# Redesigning a nanobody against methylenetetrahydrofolate reductase

The nanobody in this study covered a patch of bacterial methylenetetrahydrofolate reductase made of an exposed strand edge, a neighboring helix and the loop that follows it. Nothing was tested at the bench: the structures and all changes in binding were computed.

Target sequence: AAGMSYFITQPVYSKEKIKEVYEATKHLDIPLFIGIMPIASYNNSLFLHNEVPGIKMSEDVLNQFKAVKDDKEKTKELSLRLSKELIDTVHEYFNGLYLITPFQRIDYSLELAAYSKAITQNKEAIS

Starting nanobody: DVQLVESGGGLVQPGGSLRLSCAASESSFSKNNMAWYRQGPGEQRELVAVILSSGIPMYADSVKGRFTISRDNAKNMVYLLMSNLRPEDTAVYYCNRLQGEPWGQGTQVTVSS

Structure prediction before any mutation:
């Protein structure tokens, strides 16, 4: 059986970081998947920002999650909206996406997978 | 000229850990994307992990979750922390700029019971 190496990035949380990965890797002949993990809560956003090397959140993102921290429905809406914006940017530059389920919240990952598939199907239909 | 000195390899049992180090002499080290490569017996050199100048890491699927790449720009150092090592991780490990030349001597990692 053939063993193929695929590369996966640490999750990215800004359009600027997605572009940076593209510029650094666009000439490589490797299958590259961009990591996207929806932020599950305000506390999760603080942990990612403060404790995970290589991940920083903008003040705007942190403040948006802070504003909805006590409302689980609005938190999910915000998380999915921000993740979809990142997925849009990923599809501008890359063919590979790696969705990471936060804290067993498979519902987030299923919604984002459907969103990403719809983008790919629309690109094929417009050709 | 760029000089690369890899170290930290050795003989380790499966499940063990090693920390590889790479000293680089390039004066603009902090602006370079750096990588670890490995070459197993009878195999071609393959990319294992990348760390961008900004600190963003990327990993081959086979090592994700077990290996951690990091850098210290003040010391011109790149590291590879290898955990839960497996016999298939046996190789000579090299660091370099992403798609860079020349190559250092590498450091041998042997995972054997």
């Amino acid at each position: 059986a053939a063993g193929m190496s695929y590369f996966i990035t640490q999750p990215v949380y800004s359009k600027e970081k997605i572009k940076e990965v593209y510029e650094a890797t666009k000439h490589l002949d490797i299958p590259l998947f961009i990591g996207i993990m929806p932020i599950a809560s305000y506390n999760n956003s603080l942990f990612l920002h403060n404790e995970v090397p290589g991940i920083k959140m903008s003040e705007d993102v942190l403040n948006q999650f802070k504003a909805v921290k006590d409302d689980k429905e609005k938190t999910k809406e915000l998380s999915l909206r921000l993740s979809k914006e990142l997925i849009d940017t990923v599809h501008e530059y890359f063919n590979g996406l790696y969705l990471i389920t936060p804290f067993q919240r498979i519902d987030y990952s299923l919604e984002l997978a459907a969103y990403s598939k719809a983008i790919t199907q629309n690109k094929e239909a417009i050709s | 000229d760029v000089q690369l000195v890899e170290s930290g390899g050795g003989l380790v049992q499966p499940g063990g850990s090693l920390r590889l180090s790479c000293a680089a002499s390039e004066s603009s080290f902090s602006k370079n994307n750096m990588a670890w490569y490995r070459q197993g017996p009878g195999e071609q050199r393959e990319l294992v992990a990348v760390i961008l100048s900004s600190g963003i890491p990327m990993y081959a699927d086979s090592v994700k979750g077990r290996f951690t790449i990091s850098r210290d720009n003040a010391k011109n150092m790149v590291y590879l922390l290898m955990s839960n090592l497996r016999p298939e991780d046996t190789a000579v490990y090299y660091c370099n700029r992403l798609q860079g030349e020349p190559w250092g001597q590498g450091t041998q990692v042997t995972v054997s019971s």

Residues are numbered sequentially along each chain, without an antibody numbering scheme. At the start, the binder's CDR2 and adjoining framework paired backbone to backbone with target Y6, I8 and Q10. CDR2 also met the helix at target K17, E20, V21, A24 and T25, while CDR3 rested on target L28. Each variant was made from and compared with the reference, the best design up to that point. All mutations are in the binder.

## I56T + M58I

In CDR2, I56 lay against target K17 and V21, and M58 against target T9, T25 and L32. Together, the mutations were predicted to stabilize the complex greatly, and the variant became the reference. Binder T56 and S54 both formed hydrogen bonds to target K17, while I58 settled on target F7 and T9. A hydroxyl suits a lysine neighbor and a β-branched residue suits a strand, but their contributions could not be separated.

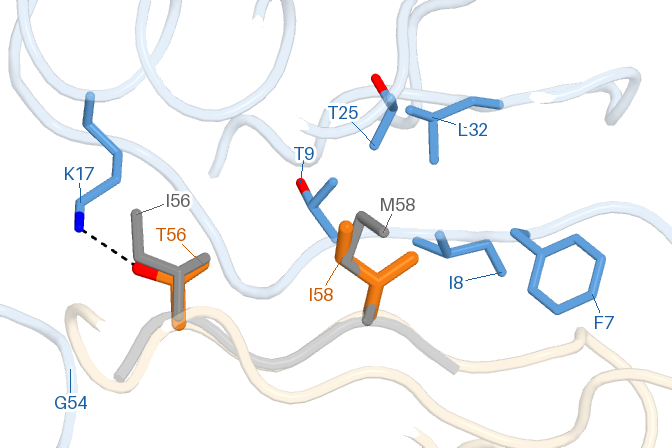
I56T and M58I near target F7, T9, K17, T25 and L32, with old side chains gray, new ones orange and target residues blue. In every panel, a dashed line is a polar contact in that particular model; the text goes by what most predictions agree on, which may be fewer bonds.

## T56N

T56 touched and hydrogen-bonded to target K17. Asparagine was predicted to destabilize the complex, so threonine stayed. N56 still touched K17 but bonded to target Q10 instead, suggesting that the lysine was the more useful partner.

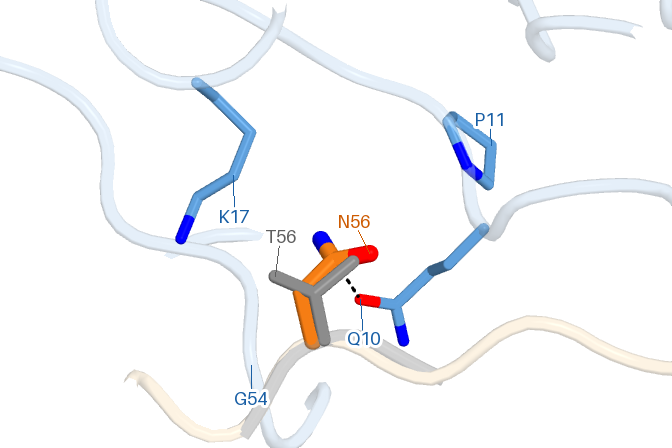
T56N with target Q10, P11, K17 and G54.

## S53H + P57K + Y59M

Within CDR2, S53 had no steady contact, P57 lay on target Q10 and paired with its backbone, and Y59 paired with the backbone of target I8. The combination was predicted to stabilize the complex and became the reference. The pairing persisted, H53 grazed target E20, and binder D61 lost a hydrogen bond to the backbone of target Y6. K57 gained a backbone hydrogen bond to Q10, plausibly because lysine has the amide hydrogen that proline lacks, although no mutation was tested alone.

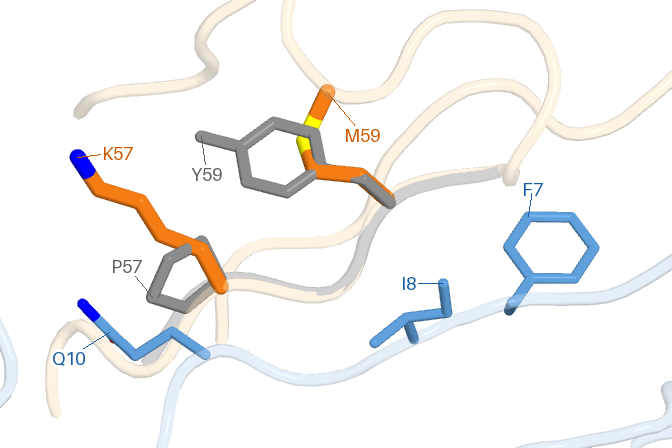
P57K and Y59M beside target F7, I8 and Q10.

## Q99M

Q99, in CDR3, rested on target L28. Methionine brought a large predicted destabilization and was dropped. M99 found no steady contact and the binder shifted, so glutamine may have helped hold the loop in place.

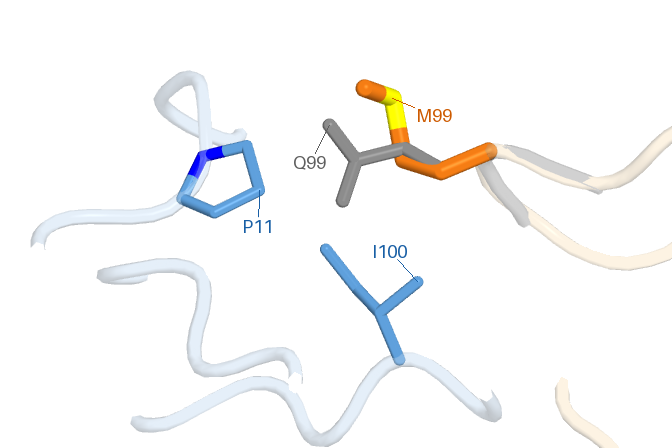
Q99M with target P11 and I100, the old binder superposed on the new pose.

## T56K

Lysine replaced the threonine that bonded to target K17. This was predicted to destabilize the complex severely, and the reference stood. No reliable binding arrangement emerged; a long, positive side chain beside K17 would probably be crowded and repelled.

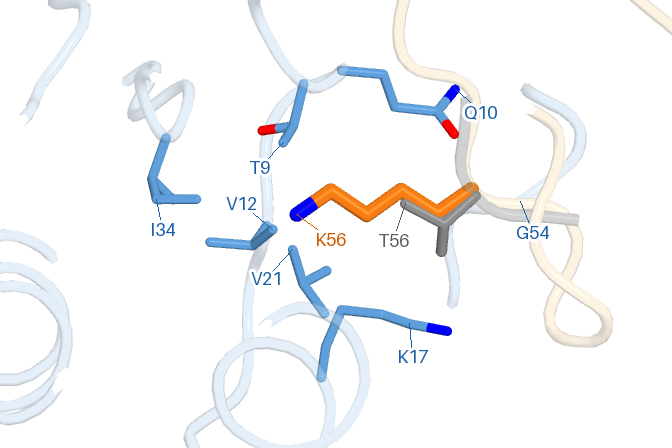
T56K near target Q10, K17 and V21, the variant superposed on the earlier design's pose.

## Q99F

The glutamine on target L28 was changed to phenylalanine. The variant was set aside with a strongly destabilizing prediction. F99 touched target H27 and L28, and binder K64 bonded to target Y98, but binder L52 and K57 lost their packing against target E20 and Q10, respectively. As with methionine, a more hydrophobic residue seemed to disturb the wider fit.

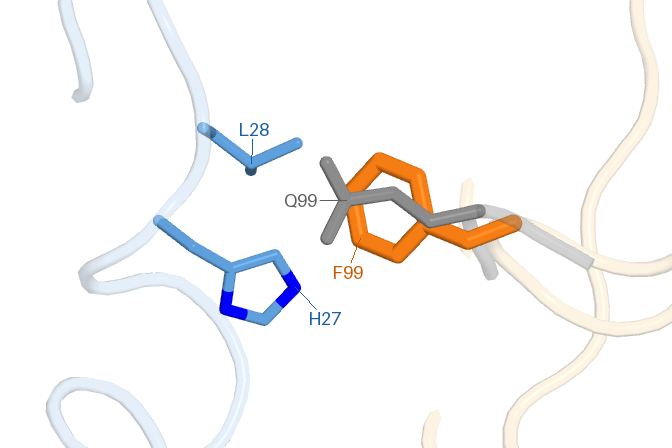
Q99F with target H27 and L28.

## N33D + L52V + L98I

N33 in CDR1 grazed target A24, L52 in CDR2 covered target E20, V21 and A24, and L98 in CDR3 touched target L28. The predicted effect was destabilizing, and the mutations were not kept. D33 met A24 and I98 retained L28, but V52 hardly reached the helix, and binder T56 moved from target K17 to V21. The shorter valine and the lost K17 bond were both plausible causes.

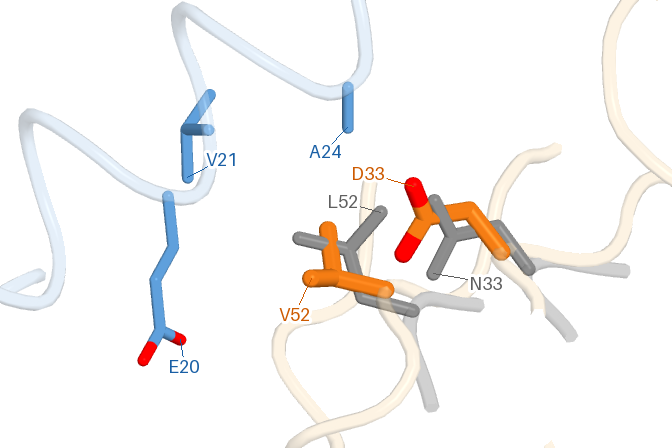
L52V and N33D facing target E20, V21 and A24.

## G55L + T56S + I58L

Binder G55 brushed target Q10, P53 and G54; T56 bonded to target K17; and I58 lay on target F7 and T9. This set was predicted to destabilize the complex, leaving the reference unchanged. L55 reached target P53 and S56 kept the K17 bond, but L58 traded F7 for target L32, and binder K57 stopped packing against Q10. Losing the F7 contact or glycine's flexibility may have been costly.

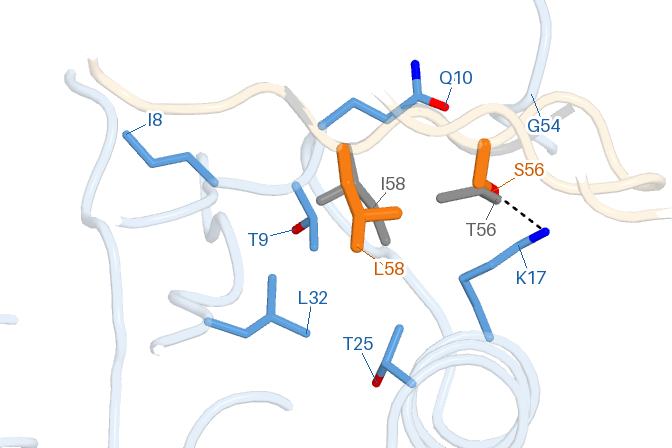
I58L and T56S near target T9, Q10, K17 and L32.

## N33T + L52F

N33 lay at the margin of target A24, and L52 on the helix face. A large predicted destabilization ruled out the pair. T33 made no steady contact, and F52 touched the same residues as leucine. However, binder S54 lost its bond to target E20, and K57 its packing on target Q10. The bulkier ring may have displaced CDR2, although it was not tested alone.

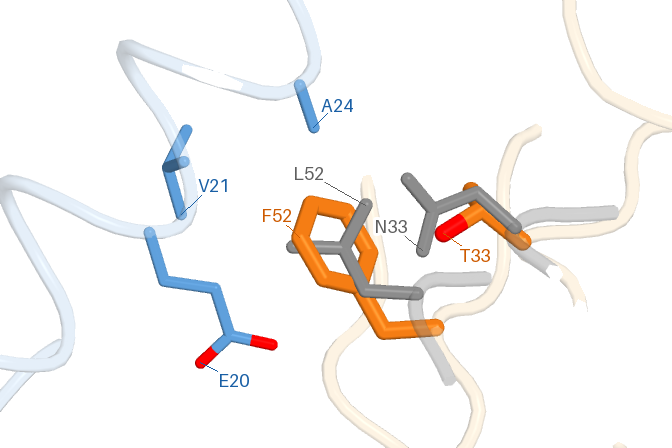
L52F and N33T with target E20, V21 and A24.

## L52G

This mutation removed the side chain covering target E20, V21 and A24. The complex was predicted to be far less stable, and leucine was retained. The binder adopted a different pose, with G52 only skimming target F47 and E51, which suggested that leucine anchored CDR2 on the helix.

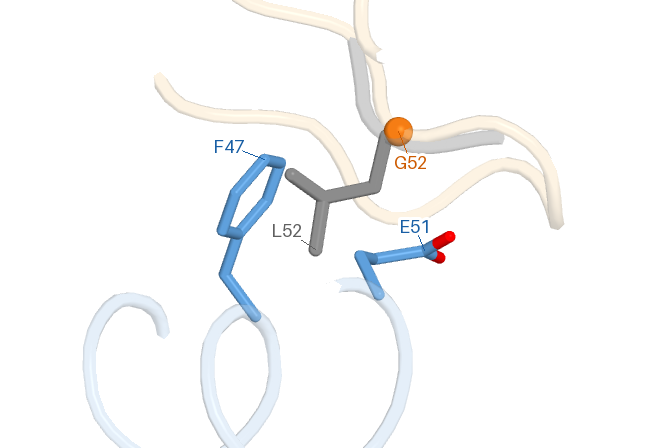
L52G with target F47 and E51, the old binder superposed on the new pose.

## L52F + S54N + T56I

Binder L52 lay on the helix, S54 bonded to target K17 and E20, and T56 bonded to K17. Changing all three was predicted to be heavily destabilizing, so the reference remained. The variant had no dependable pose. Removing the hydroxyls while enlarging residue 52 may have spoiled the fit to the helix.

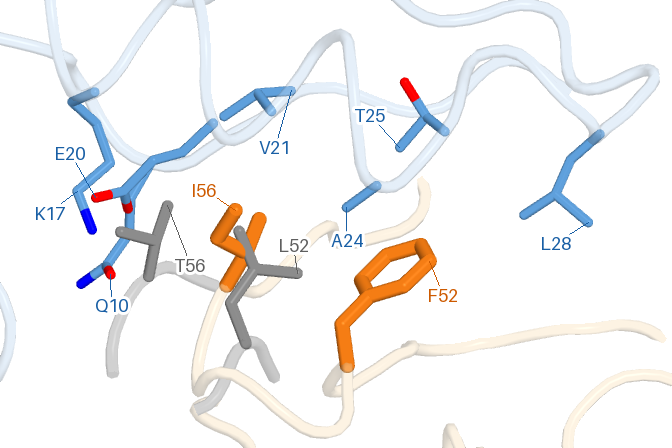
T56I and L52F near target K17, E20, V21 and A24.

## L52S + T56S + M59T

L52 and T56 contacted the target helix, while M59 paired with the backbone of target I8. The mutations were predicted to destabilize the complex sharply and were discarded. The binder could not be placed with confidence. Given the glycine result, loss of leucine's nonpolar bulk was a likely contributor.

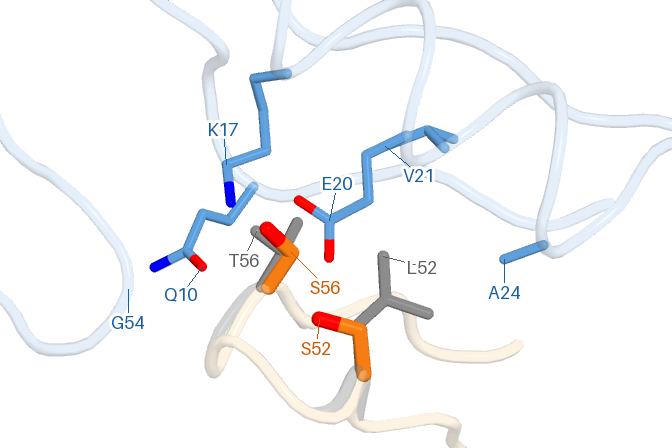
T56S and L52S near target K17, E20, V21 and A24, the variant superposed on the earlier design's pose.

## K57W

K57 lay against target Q10 and held it through backbone hydrogen bonds. Tryptophan was predicted to stabilize the complex, making this variant the reference. W57 kept those interactions and also covered target T9. Binder T56 gained a bond to the backbone of target G54, while L52 lost contact with target A24. The broad indole probably buried more of the strand without disrupting the pairing.

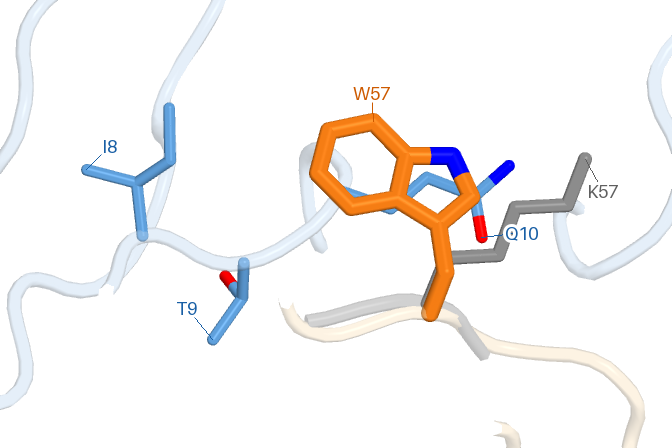
K57W beside target I8, T9 and Q10.

## I58W + M59L

I58 rested on target F7 and T9, and M59 paired with target I8. The prediction was a major destabilization, and neither mutation was carried forward. L59 preserved the pairing, and W58 extended to target V21, T25 and L32. Yet binder W57 left target T9, and T56 lost its bond to target G54. A large ring between strand and helix may have pushed its neighbors out of place.

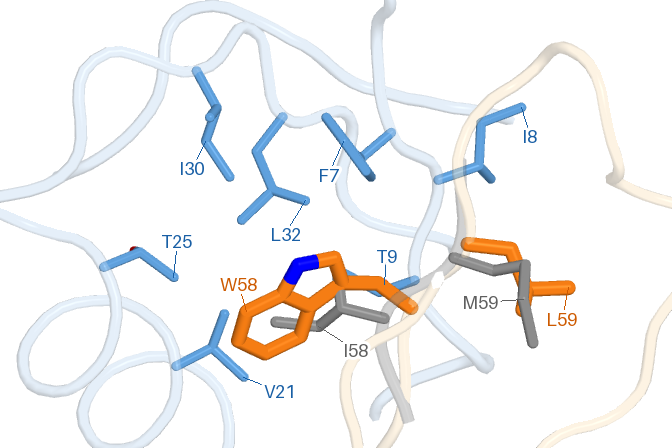
I58W and M59L with target F7, I8, T9, V21, T25 and L32.

## S54N + W57I + I58L

Binder S54 bonded to target K17 and E20, W57 covered target T9 and Q10, and I58 touched target F7 and T9. These mutations were predicted to destabilize the complex substantially and were rejected. N54 bonded to E20 but merely touched K17, I57 lost T9 and part of the bonding to Q10, and L58 again left F7 for target L32. Any of these losses could have contributed.

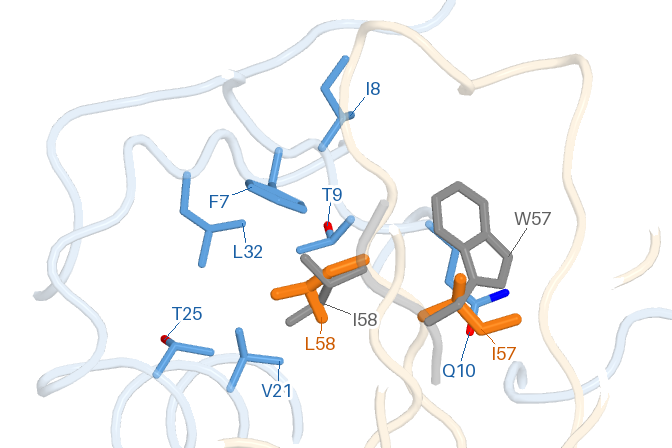
I58L and W57I near target F7, T9, Q10 and L32.

## L52I + G55N + I58S

L52 lay on target E20 and V21, binder G55 brushed target Q10, P53 and G54, and I58 covered target F7 and T9. The reference was retained, as the predicted destabilization was large. I52 and N55 made only glancing contacts, S58 kept F7 alone, and binder D61 lost a hydrogen bond to target Y6. Packing on both helix and strand had thinned, which probably explained the result.

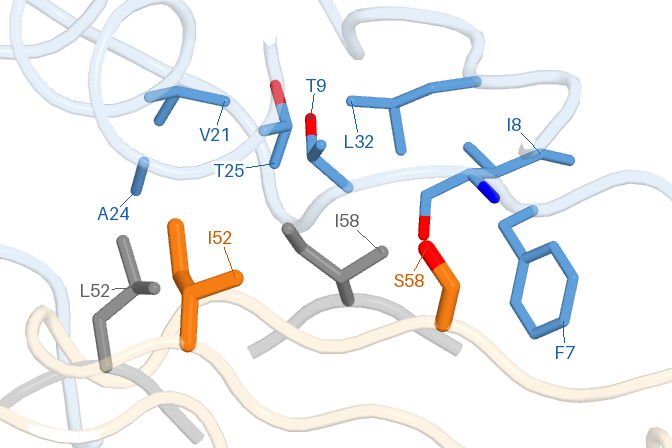
I58S and L52I with target F7, T9, V21 and A24.

## The final design

The best design carried S53H + I56T + P57W + M58I + Y59M. Its interface was modelled with confidence, and its complex was predicted to be far more stable than the starting one.

Final nanobody: DVQLVESGGGLVQPGGSLRLSCAASESSFSKNNMAWYRQGPGEQRELVAVILHSGTWIMADSVKGRFTISRDNAKNMVYLLMSNLRPEDTAVYYCNRLQGEPWGQGTQVTVSS

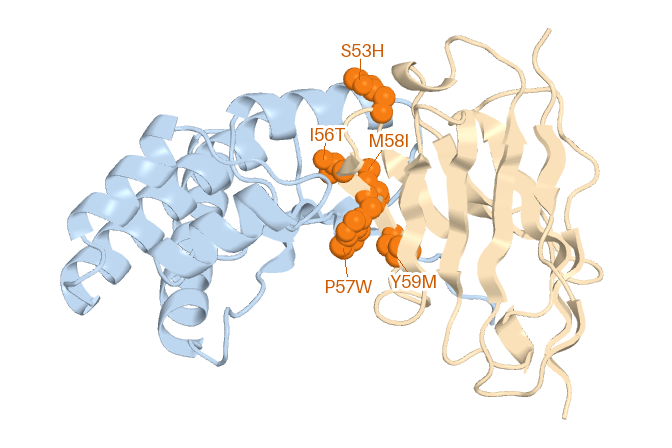
The final complex, with the target pale blue, the binder pale orange and side chains that differ from the start as orange spheres.

## What the predictions favored

The predictions favored a binder that paired with the backbone of target Y6, I8 and Q10 through positions 61, 59 and 57, with framework L47 and A60 against target F7. Position 57 did best with a broad aromatic residue over target T9 and Q10. Position 58 appeared to suit a compact, branched hydrophobe touching F7 and T9, although it was never changed alone.

On the helix, the favored pattern was leucine at binder position 52 against target V21, with small hydroxyl residues at 54 and 56 bonding to target K17 and, from 54, to E20. In CDR3, L98 and Q99 covered target L28.

The changes to avoid were shrinking residue 52, placing lysine or asparagine at 56, and putting methionine or phenylalanine at 99. Aromatic residues at 52 or 58, and replacements for binder G55, also fared poorly, though only in combinations. Added local contact did not ensure a more stable predicted complex when neighboring interactions were lost.